Student: What surface does this 67-residue minibinder cover? Its target is an Activator of Hsp90 ATPase homologue 1/2-like C-terminal domain-containing protein from Bacteroidota.

The target sequence is: MSEGKYVKQSYQFNASVADVWDALINPEKTRQYMFGCDPVTGWIPGEALDWVGAEDGITYVKGKLVQFDPPFIFSMTTYDPSAPIQDDYHVVGEYKLSHENGITTMEISQGDFSKVTNGDERFEEAKKSWKSAMEVFRKVVES

The starting binder is: MREREREREEREERKEKLLEAVAFFFSLFFPGERELLRELKEYIEENEASVVEVLRFFLRLREERRR

Predicted starting complex, target first:
């Protein structure tokens, strides 16, 4: 049986690593594909990273910044603060960027879904959903 | 006269952008929430809602599911 449940996928962009990175962290970009939310954090690993509606100031998702190595690695925990059941462990989302021959590659990792409530269902749906999500992100990066 | 054609095009573009933003947001934060996603998309399709209104509707849906 598997040791854990991680979604791992790779996407390529006709853009510089700097442009892809900017789209991941710049509120003017995140608002376009994250339902108008800003990442609110001091950008120090271990500190809170909340996703806050830019227009209303309400925190819709909470988490913690895990790794931050600009412009290559950005990872965070995320959880729904309104969920009726709160796990002790929260799924980690991670973006790793690399660049070669004019193409930026982003490797995503999301898990461990084996450690959370309803993890099997969440894992299977996450596997299915990232492709269309990344087409949205691509429009923001390559526009 | 069709003095508001540009305004209508802008509203449809805004709606399309909202629908697109939902996909990324849910993949990262709410994978597996199929029904919630469906209801949210329907709300966006059926209304000329602002981002804030859509987020508030989303909060209400989440609260209802807690019960």
């Amino acid at each position: 049986m598997s040791e854990g449940k991680y979604v791992k996928q790779s996407y390529q962009f006709n853009a510089s690593v700097a442009d892809v990175w900017d789209a991941l962290i710049n509120p003017e970009k995140t608002r376009q594909y994250m339902f108008g939310c800003d990442p609110v954090t001091g950008w120090i690993p271990g500190e809170a990273l909340d996703w806050v509606g830019a227009e209303d100031g309400i925190t819709y998702v909470k988490g913690k910044l895990v790794q931050f190595d600009p412009p290559f690695i950005f990872s965070m925990t995320t959880y729904d603060p309104s969920a009726p059941i709160q796990d002790d462990y929260h799924v980690v989302g991670e973006y790793k960027l690399s660049h070669e021959n004019g193409i930026t590659t982003m490797e995503i990792s999301q898990g461990d879904f084996s450690k959370v409530t309803n993890g099997d269902e969440r894992f299977e749906e996450a596997k299915k959903s990232w492709k269309s999500a990344m087409e949205v992100f691509r429009k923001v990066v390559e526009s | 006269m069709r003095e508001r054609e540009r305004e209508r095009e802008e509203r449809e573009e805004r709606k399309e952008k909202l629908l697109e933003a939902v996909a990324f947001f849910f993949s990262l934060f709410f994978p597996g929430e199929r029904e919630l996603l469906r209801e949210l998309k329907e709300y966006i399709e059926e209304n000329e809602a602002s981002v804030v209104e859509v987020l508030r509707f989303f909060l209400r849906l989440r609260e209802e599911r807690r019960r």

Tutor: It covers a largely hydrophobic groove lined by the target's Y33, M34, F35 and W130, with polar residues such as D80 and K139 at the edges. The binder's first helix lies in the groove, and its third runs past the target's F35 and Y60. All structures and outcomes here are computed predictions, not measurements. Each variant is compared with the parent, the best design up to that point.

Student: What does R62->A do in the binder's third helix?

Tutor: R62 forms a salt bridge with the target's D80 and hydrogen bonds to S82 and the Y60 backbone. The variant is predicted to bind much more weakly and is dropped. No reliable pose emerges, but alanine has neither the charge nor the reach for those interactions, which probably explains the loss.

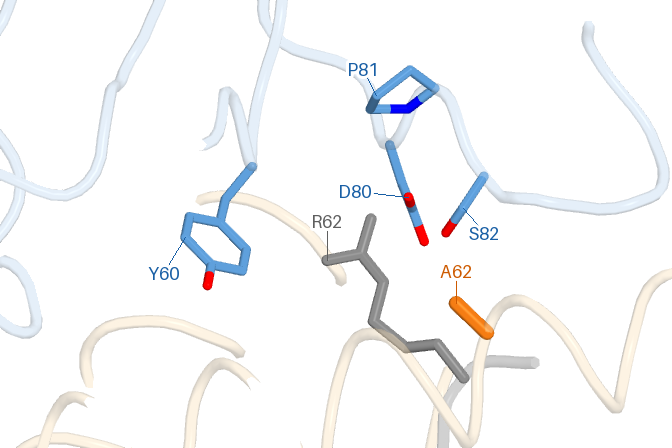
R62->A beside the target's Y60, D80 and S82, with the old side chain gray, the new one orange and target residues blue. Throughout, dashed lines are the polar contacts of just the one model drawn; only those that persist from model to model count as bonds in the text.

Student: What about A23->F/V51->R?

Tutor: A23, in the first helix, only grazes the target's A133, while V51, in the third, brushes F35 and G36. Predicted binding is weaker, so the parent stays. The variant's placement is uncertain. Either larger side chain might crowd the interface, but their effects cannot be separated.

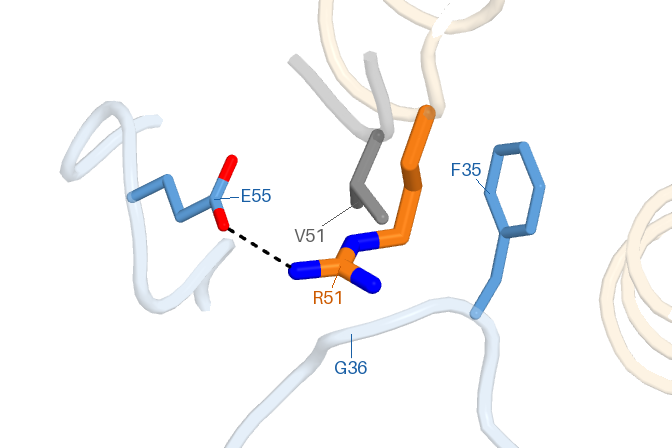
V51->R near the target's F35, G36 and E55.

Student: And F24->R, in the first helix?

Tutor: F24 nestles among the target's Y33, M34, W130, A133, M134 and F137. With arginine there, the binder is predicted to bind far more weakly, and the change is discarded. There is no trustworthy pose to inspect, though burying a charge in this hydrophobic pocket would likely be costly.

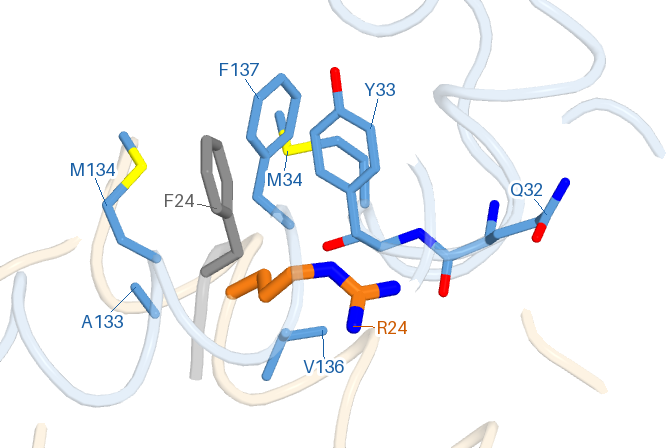
F24->R, laid onto the parent's pose, among the target's Y33, M34, A133, M134 and F137.

Student: How does E20->L fare, a turn earlier?

Tutor: E20 rests against the target's V136 and forms a salt bridge with K139. The variant is predicted to bind more tightly and becomes the parent. L20 keeps the V136 contact and gives up the bridge. Leucine plausibly suits that nonpolar neighbor better, and exposed salt bridges often contribute little because water competes for both charges.

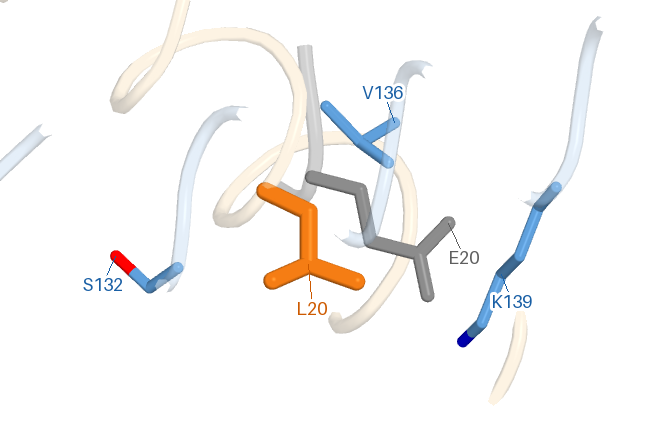
E20->L beside the target's V136 and K139.

Student: What happens with L28->M?

Tutor: L28, late in the first helix, lies against the target's M34, M76 and W130, and its backbone hydrogen bonds to Q110. Weaker binding is predicted, so leucine stays. M28 keeps these contacts and also reaches the target's Y95, while the binder's L40 loses touch with F35. Branched leucine may fit better than longer, more flexible methionine; an added contact need not help.

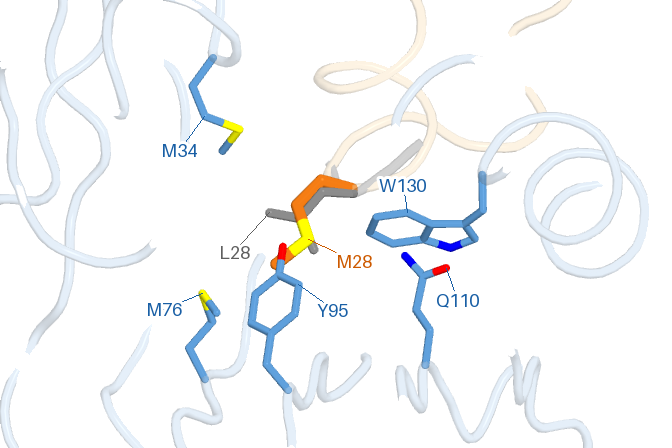
L28->M among the target's M34, M76, Y95, Q110 and W130.

Student: What about L18->V, earlier in that helix?

Tutor: L18 just skims the target's F35. This variant is predicted to bind more weakly and is set aside. V18 has no consistent target contact. Valine is shorter and less favorable in helices, so either lost reach or a less stable helix could be responsible.

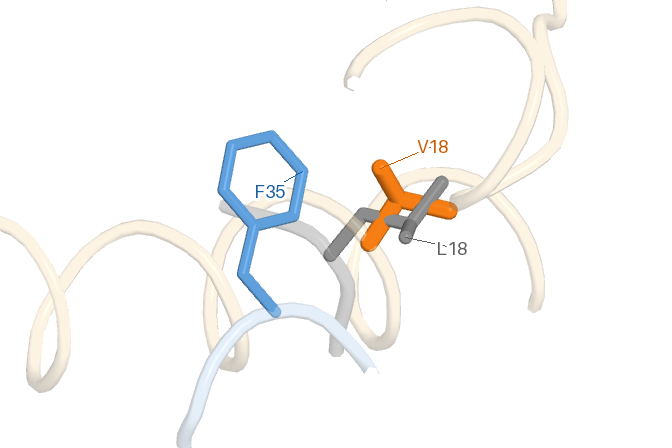
L18->V near the target's F35.

Student: And A21->S/S27->V, both in the first helix?

Tutor: A21 touches the target's Y33. S27 lies against W130, hydrogen bonds to S129 and uses its backbone to bond to Q110. Together the changes are predicted to tighten binding, and both are carried forward. S21 still touches Y33. V27 loses the S129 hydrogen bond but keeps the backbone bond and fits against A126, S129 and W130. That broader packing could explain the gain, though neither change is tested alone.

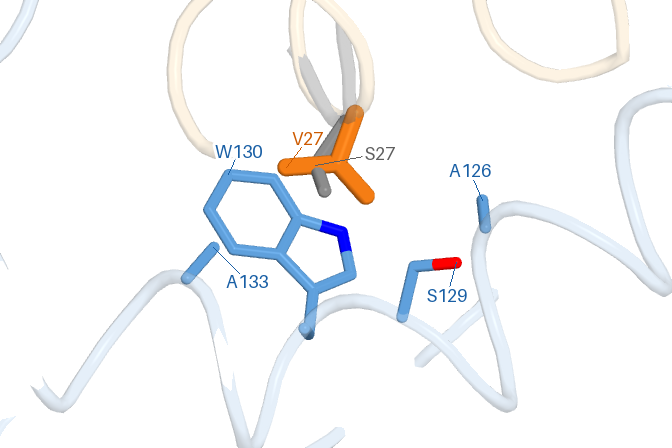
S27->V beside the target's A126, S129 and W130.

Student: What does L20->E/R66->A do?

Tutor: L20 contacts the target's V136. R66, at the end of the third helix, lies against S82 and P84 and hydrogen bonds to the S82 backbone. Predicted binding is about the same, and the parent is retained. E20 regains the K139 bridge, while A66 touches only P84. Leucine's earlier advantage may depend on its surroundings, or the two changes may offset each other.

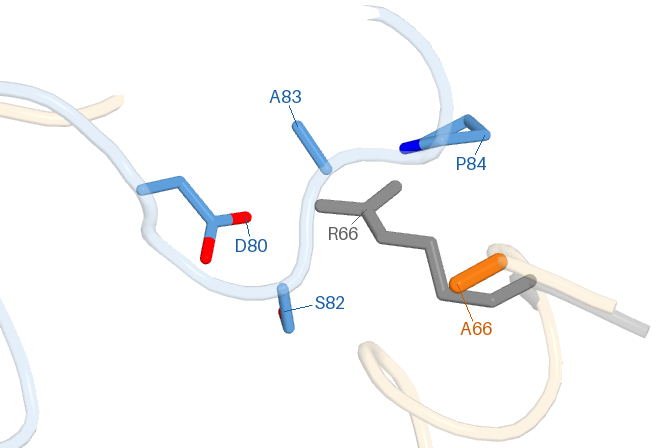
R66->A near the target's S82, A83 and P84.

Student: How about F25->H, in the first helix?

Tutor: F25 presses against the target's M34, F35 and V61. Histidine is predicted to weaken binding greatly, so it is not kept. H25 still touches M34 and F35 and adds a hydrogen bond to the M34 backbone, but loses V61. The binder's L28 also loses its contacts with M76 and Q110. A smaller, polar ring apparently cannot support the same packing.

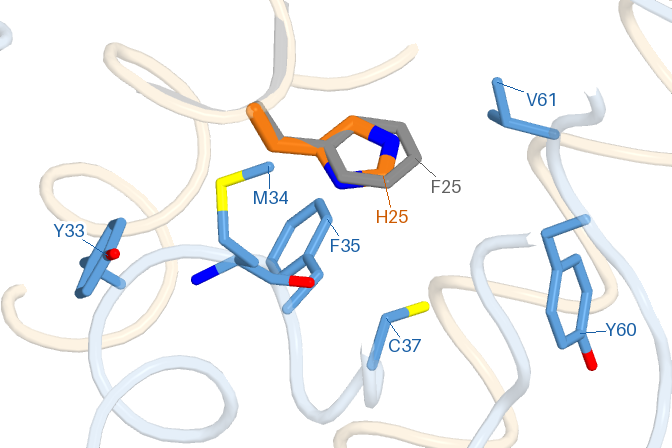
F25->H beside the target's M34, F35 and V61.

Student: What happens with R62->F?

Tutor: In this parent, R62 pairs with the target's D80 and hydrogen bonds to the Y60 backbone. The prediction is much weaker binding, leaving the parent in place. F62 lies against D80 but makes neither polar interaction. Since alanine also fares poorly, bulk seems no substitute for a positive charge here.

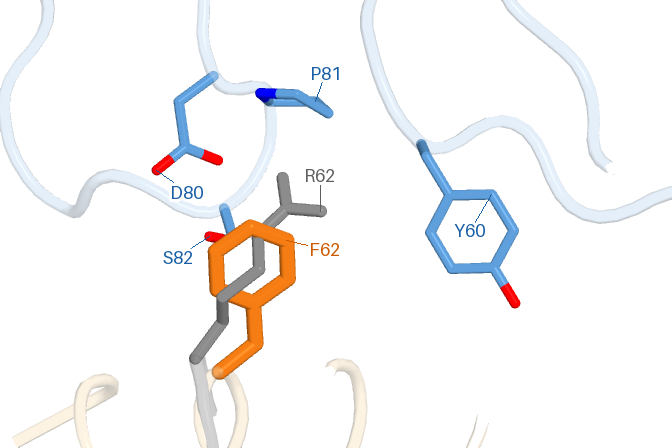
R62->F near the target's Y60, D80 and S82.

Student: And A23->E/R62->K?

Tutor: A23 makes only glancing contact with the target's A133, and R62 has those same bonds to D80 and Y60. This variant is predicted to bind more tightly and takes over as parent. E23 hydrogen bonds to the target's S132. K62 keeps the D80 salt bridge and bonds to S82 instead of the Y60 backbone, while the binder's F58 and L59 settle against Y60. This fits a preference for positive charge at 62, but either change could supply the gain.

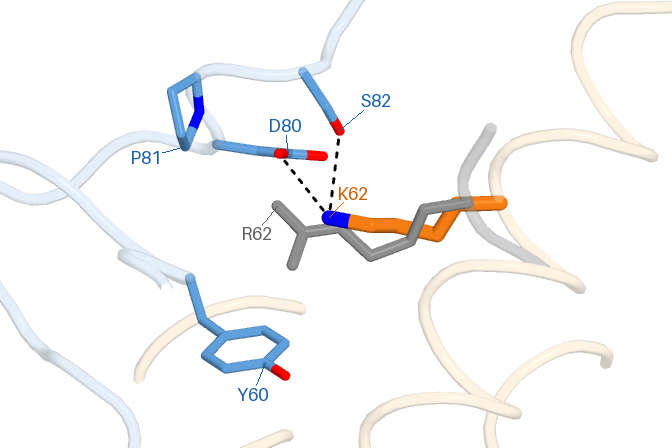
R62->K near the target's Y60, D80 and S82.

Student: What does F24->Y do?

Tutor: F24 still occupies the pocket lined by the target's Y33, M34, W130, A133, M134 and F137. Binding is predicted to be essentially unchanged, so phenylalanine remains. Y24 preserves the packing, adds V136 and hydrogen bonds to the target's Y95. Unlike arginine, it keeps the aromatic ring, and its new bond may merely repay the cost of taking a hydroxyl out of water.

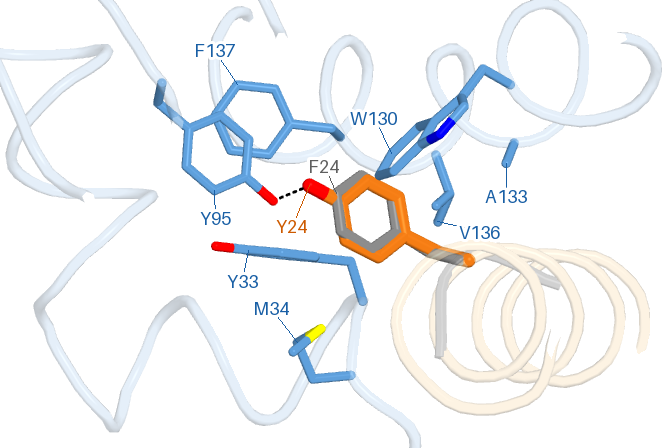
F24->Y among the target's Y33, M34, Y95, W130 and F137.

Student: How does L18->W fare?

Tutor: L18 now rests on the target's F35. With tryptophan, the design is predicted to bind more weakly, and the parent stands. W18 also touches F35, but the binder's V51 and F58 no longer do. The large ring may disturb packing around F35. Together with the valine result, this suggests leucine's size and shape suit the spot.

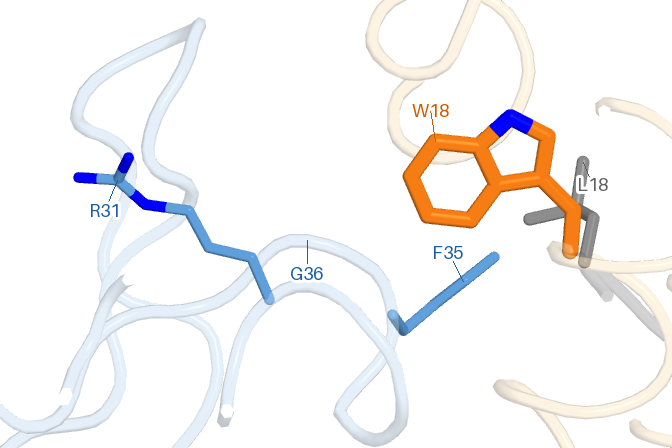
L18->W near the target's R31, F35 and G36.

Student: What about L20->H/L59->V?

Tutor: L20 touches the target's V136, and L59, in the third helix, touches I58 and Y60. Predicted binding barely moves, so neither change is adopted. H20 keeps V136, while V59 keeps Y60 but loses I58. Both positions may be fairly tolerant, unless opposing effects cancel.

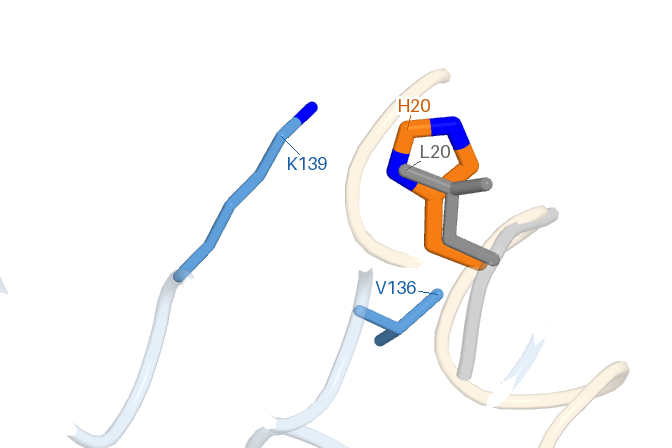
L20->H beside the target's V136 and K139.

Student: And L55->Q, in the third helix?

Tutor: L55 lies against the target's F35 and Y60. The glutamine variant is predicted to bind more tightly and becomes the parent. Q55 retains both contacts and adds a hydrogen bond to the F35 backbone, while the binder's F24 gains V136 and F25 gains Y60. Glutamine probably helps by satisfying a backbone polar group without giving up the packing.

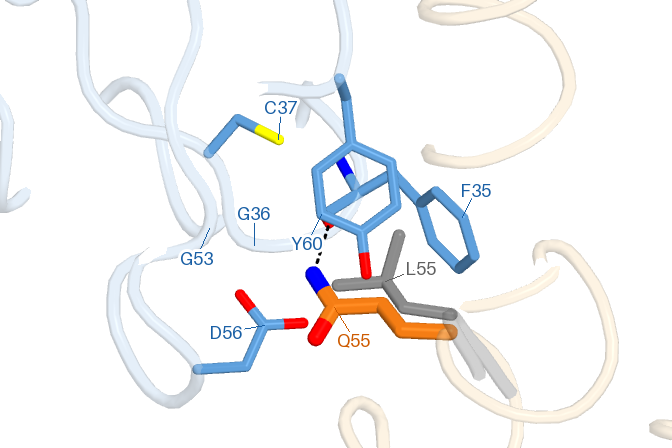
L55->Q beside the target's F35, G36 and Y60.

Student: What happens with L28->Y/F30->R?

Tutor: L28 sits against the target's M34, M76 and W130, with its backbone bonded to Q110. F30, in the following loop, touches V61 and D80. The pair is predicted to bind far more weakly and is rejected. Y28 reaches G93 and Y95 but loses M34. R30 forms a salt bridge with D80 but loses V61, and the binder's E33 ends up near the like-charged D80. Crowding at 28 would fit the methionine result, but lost packing at 30 or charge repulsion could also contribute.

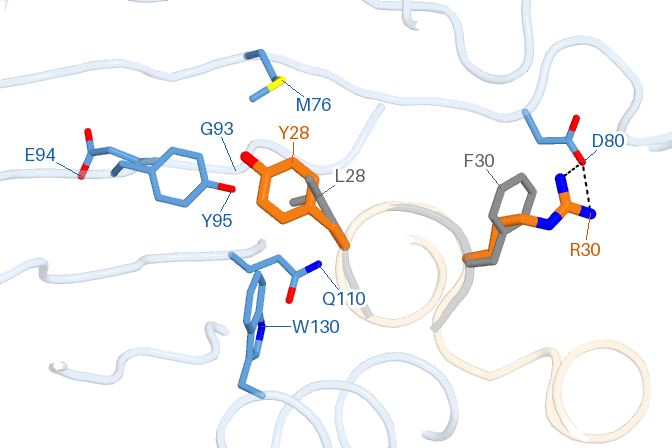
L28->Y/F30->R near the target's M76, D80, G93, Y95 and W130.

Student: Which design comes out best overall?

Tutor: The one carrying E20->L/A21->S/A23->E/S27->V/L55->Q/R62->K. It is predicted to bind much more tightly than the start, and its interface is modelled with confidence.

Its sequence is: MREREREREEREERKEKLLLSVEFFFVLFFPGERELLRELKEYIEENEASVVEVQRFFLRLKEERRR

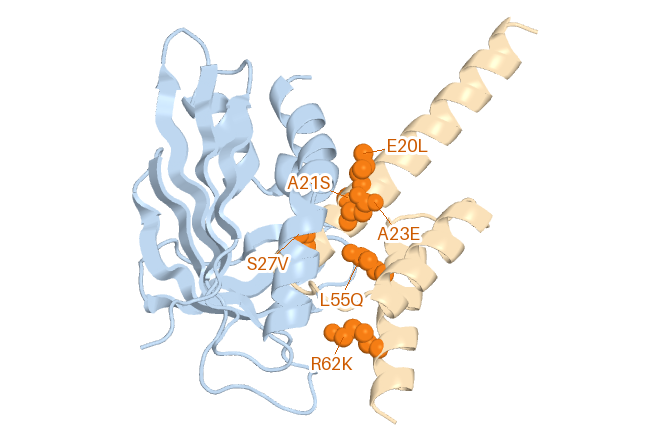
The final complex, with the target pale blue, the binder pale orange and the side chains that differ from the start as orange spheres.

Student: So what does this target want from a binder?

Tutor: The predictions favor a hydrophobic core on the binder's first helix: phenylalanine or tyrosine at 24, phenylalanine at 25 and leucine at 28, packed around the target's M34, F35 and W130. Leucine is also preferred at 18 and, less firmly, at 20. On the third helix, they favor lysine or arginine at 62 to pair with the target's D80, and glutamine at 55 to bond to the F35 backbone. The binder's S21, E23 and V27 are supported only as parts of paired changes.

They disfavor a charge at 24, a polar ring at 25, a longer side chain at 28, valine or tryptophan at 18, and losing the positive charge at 62. New polar contacts look most useful where the surrounding hydrophobic packing stays intact.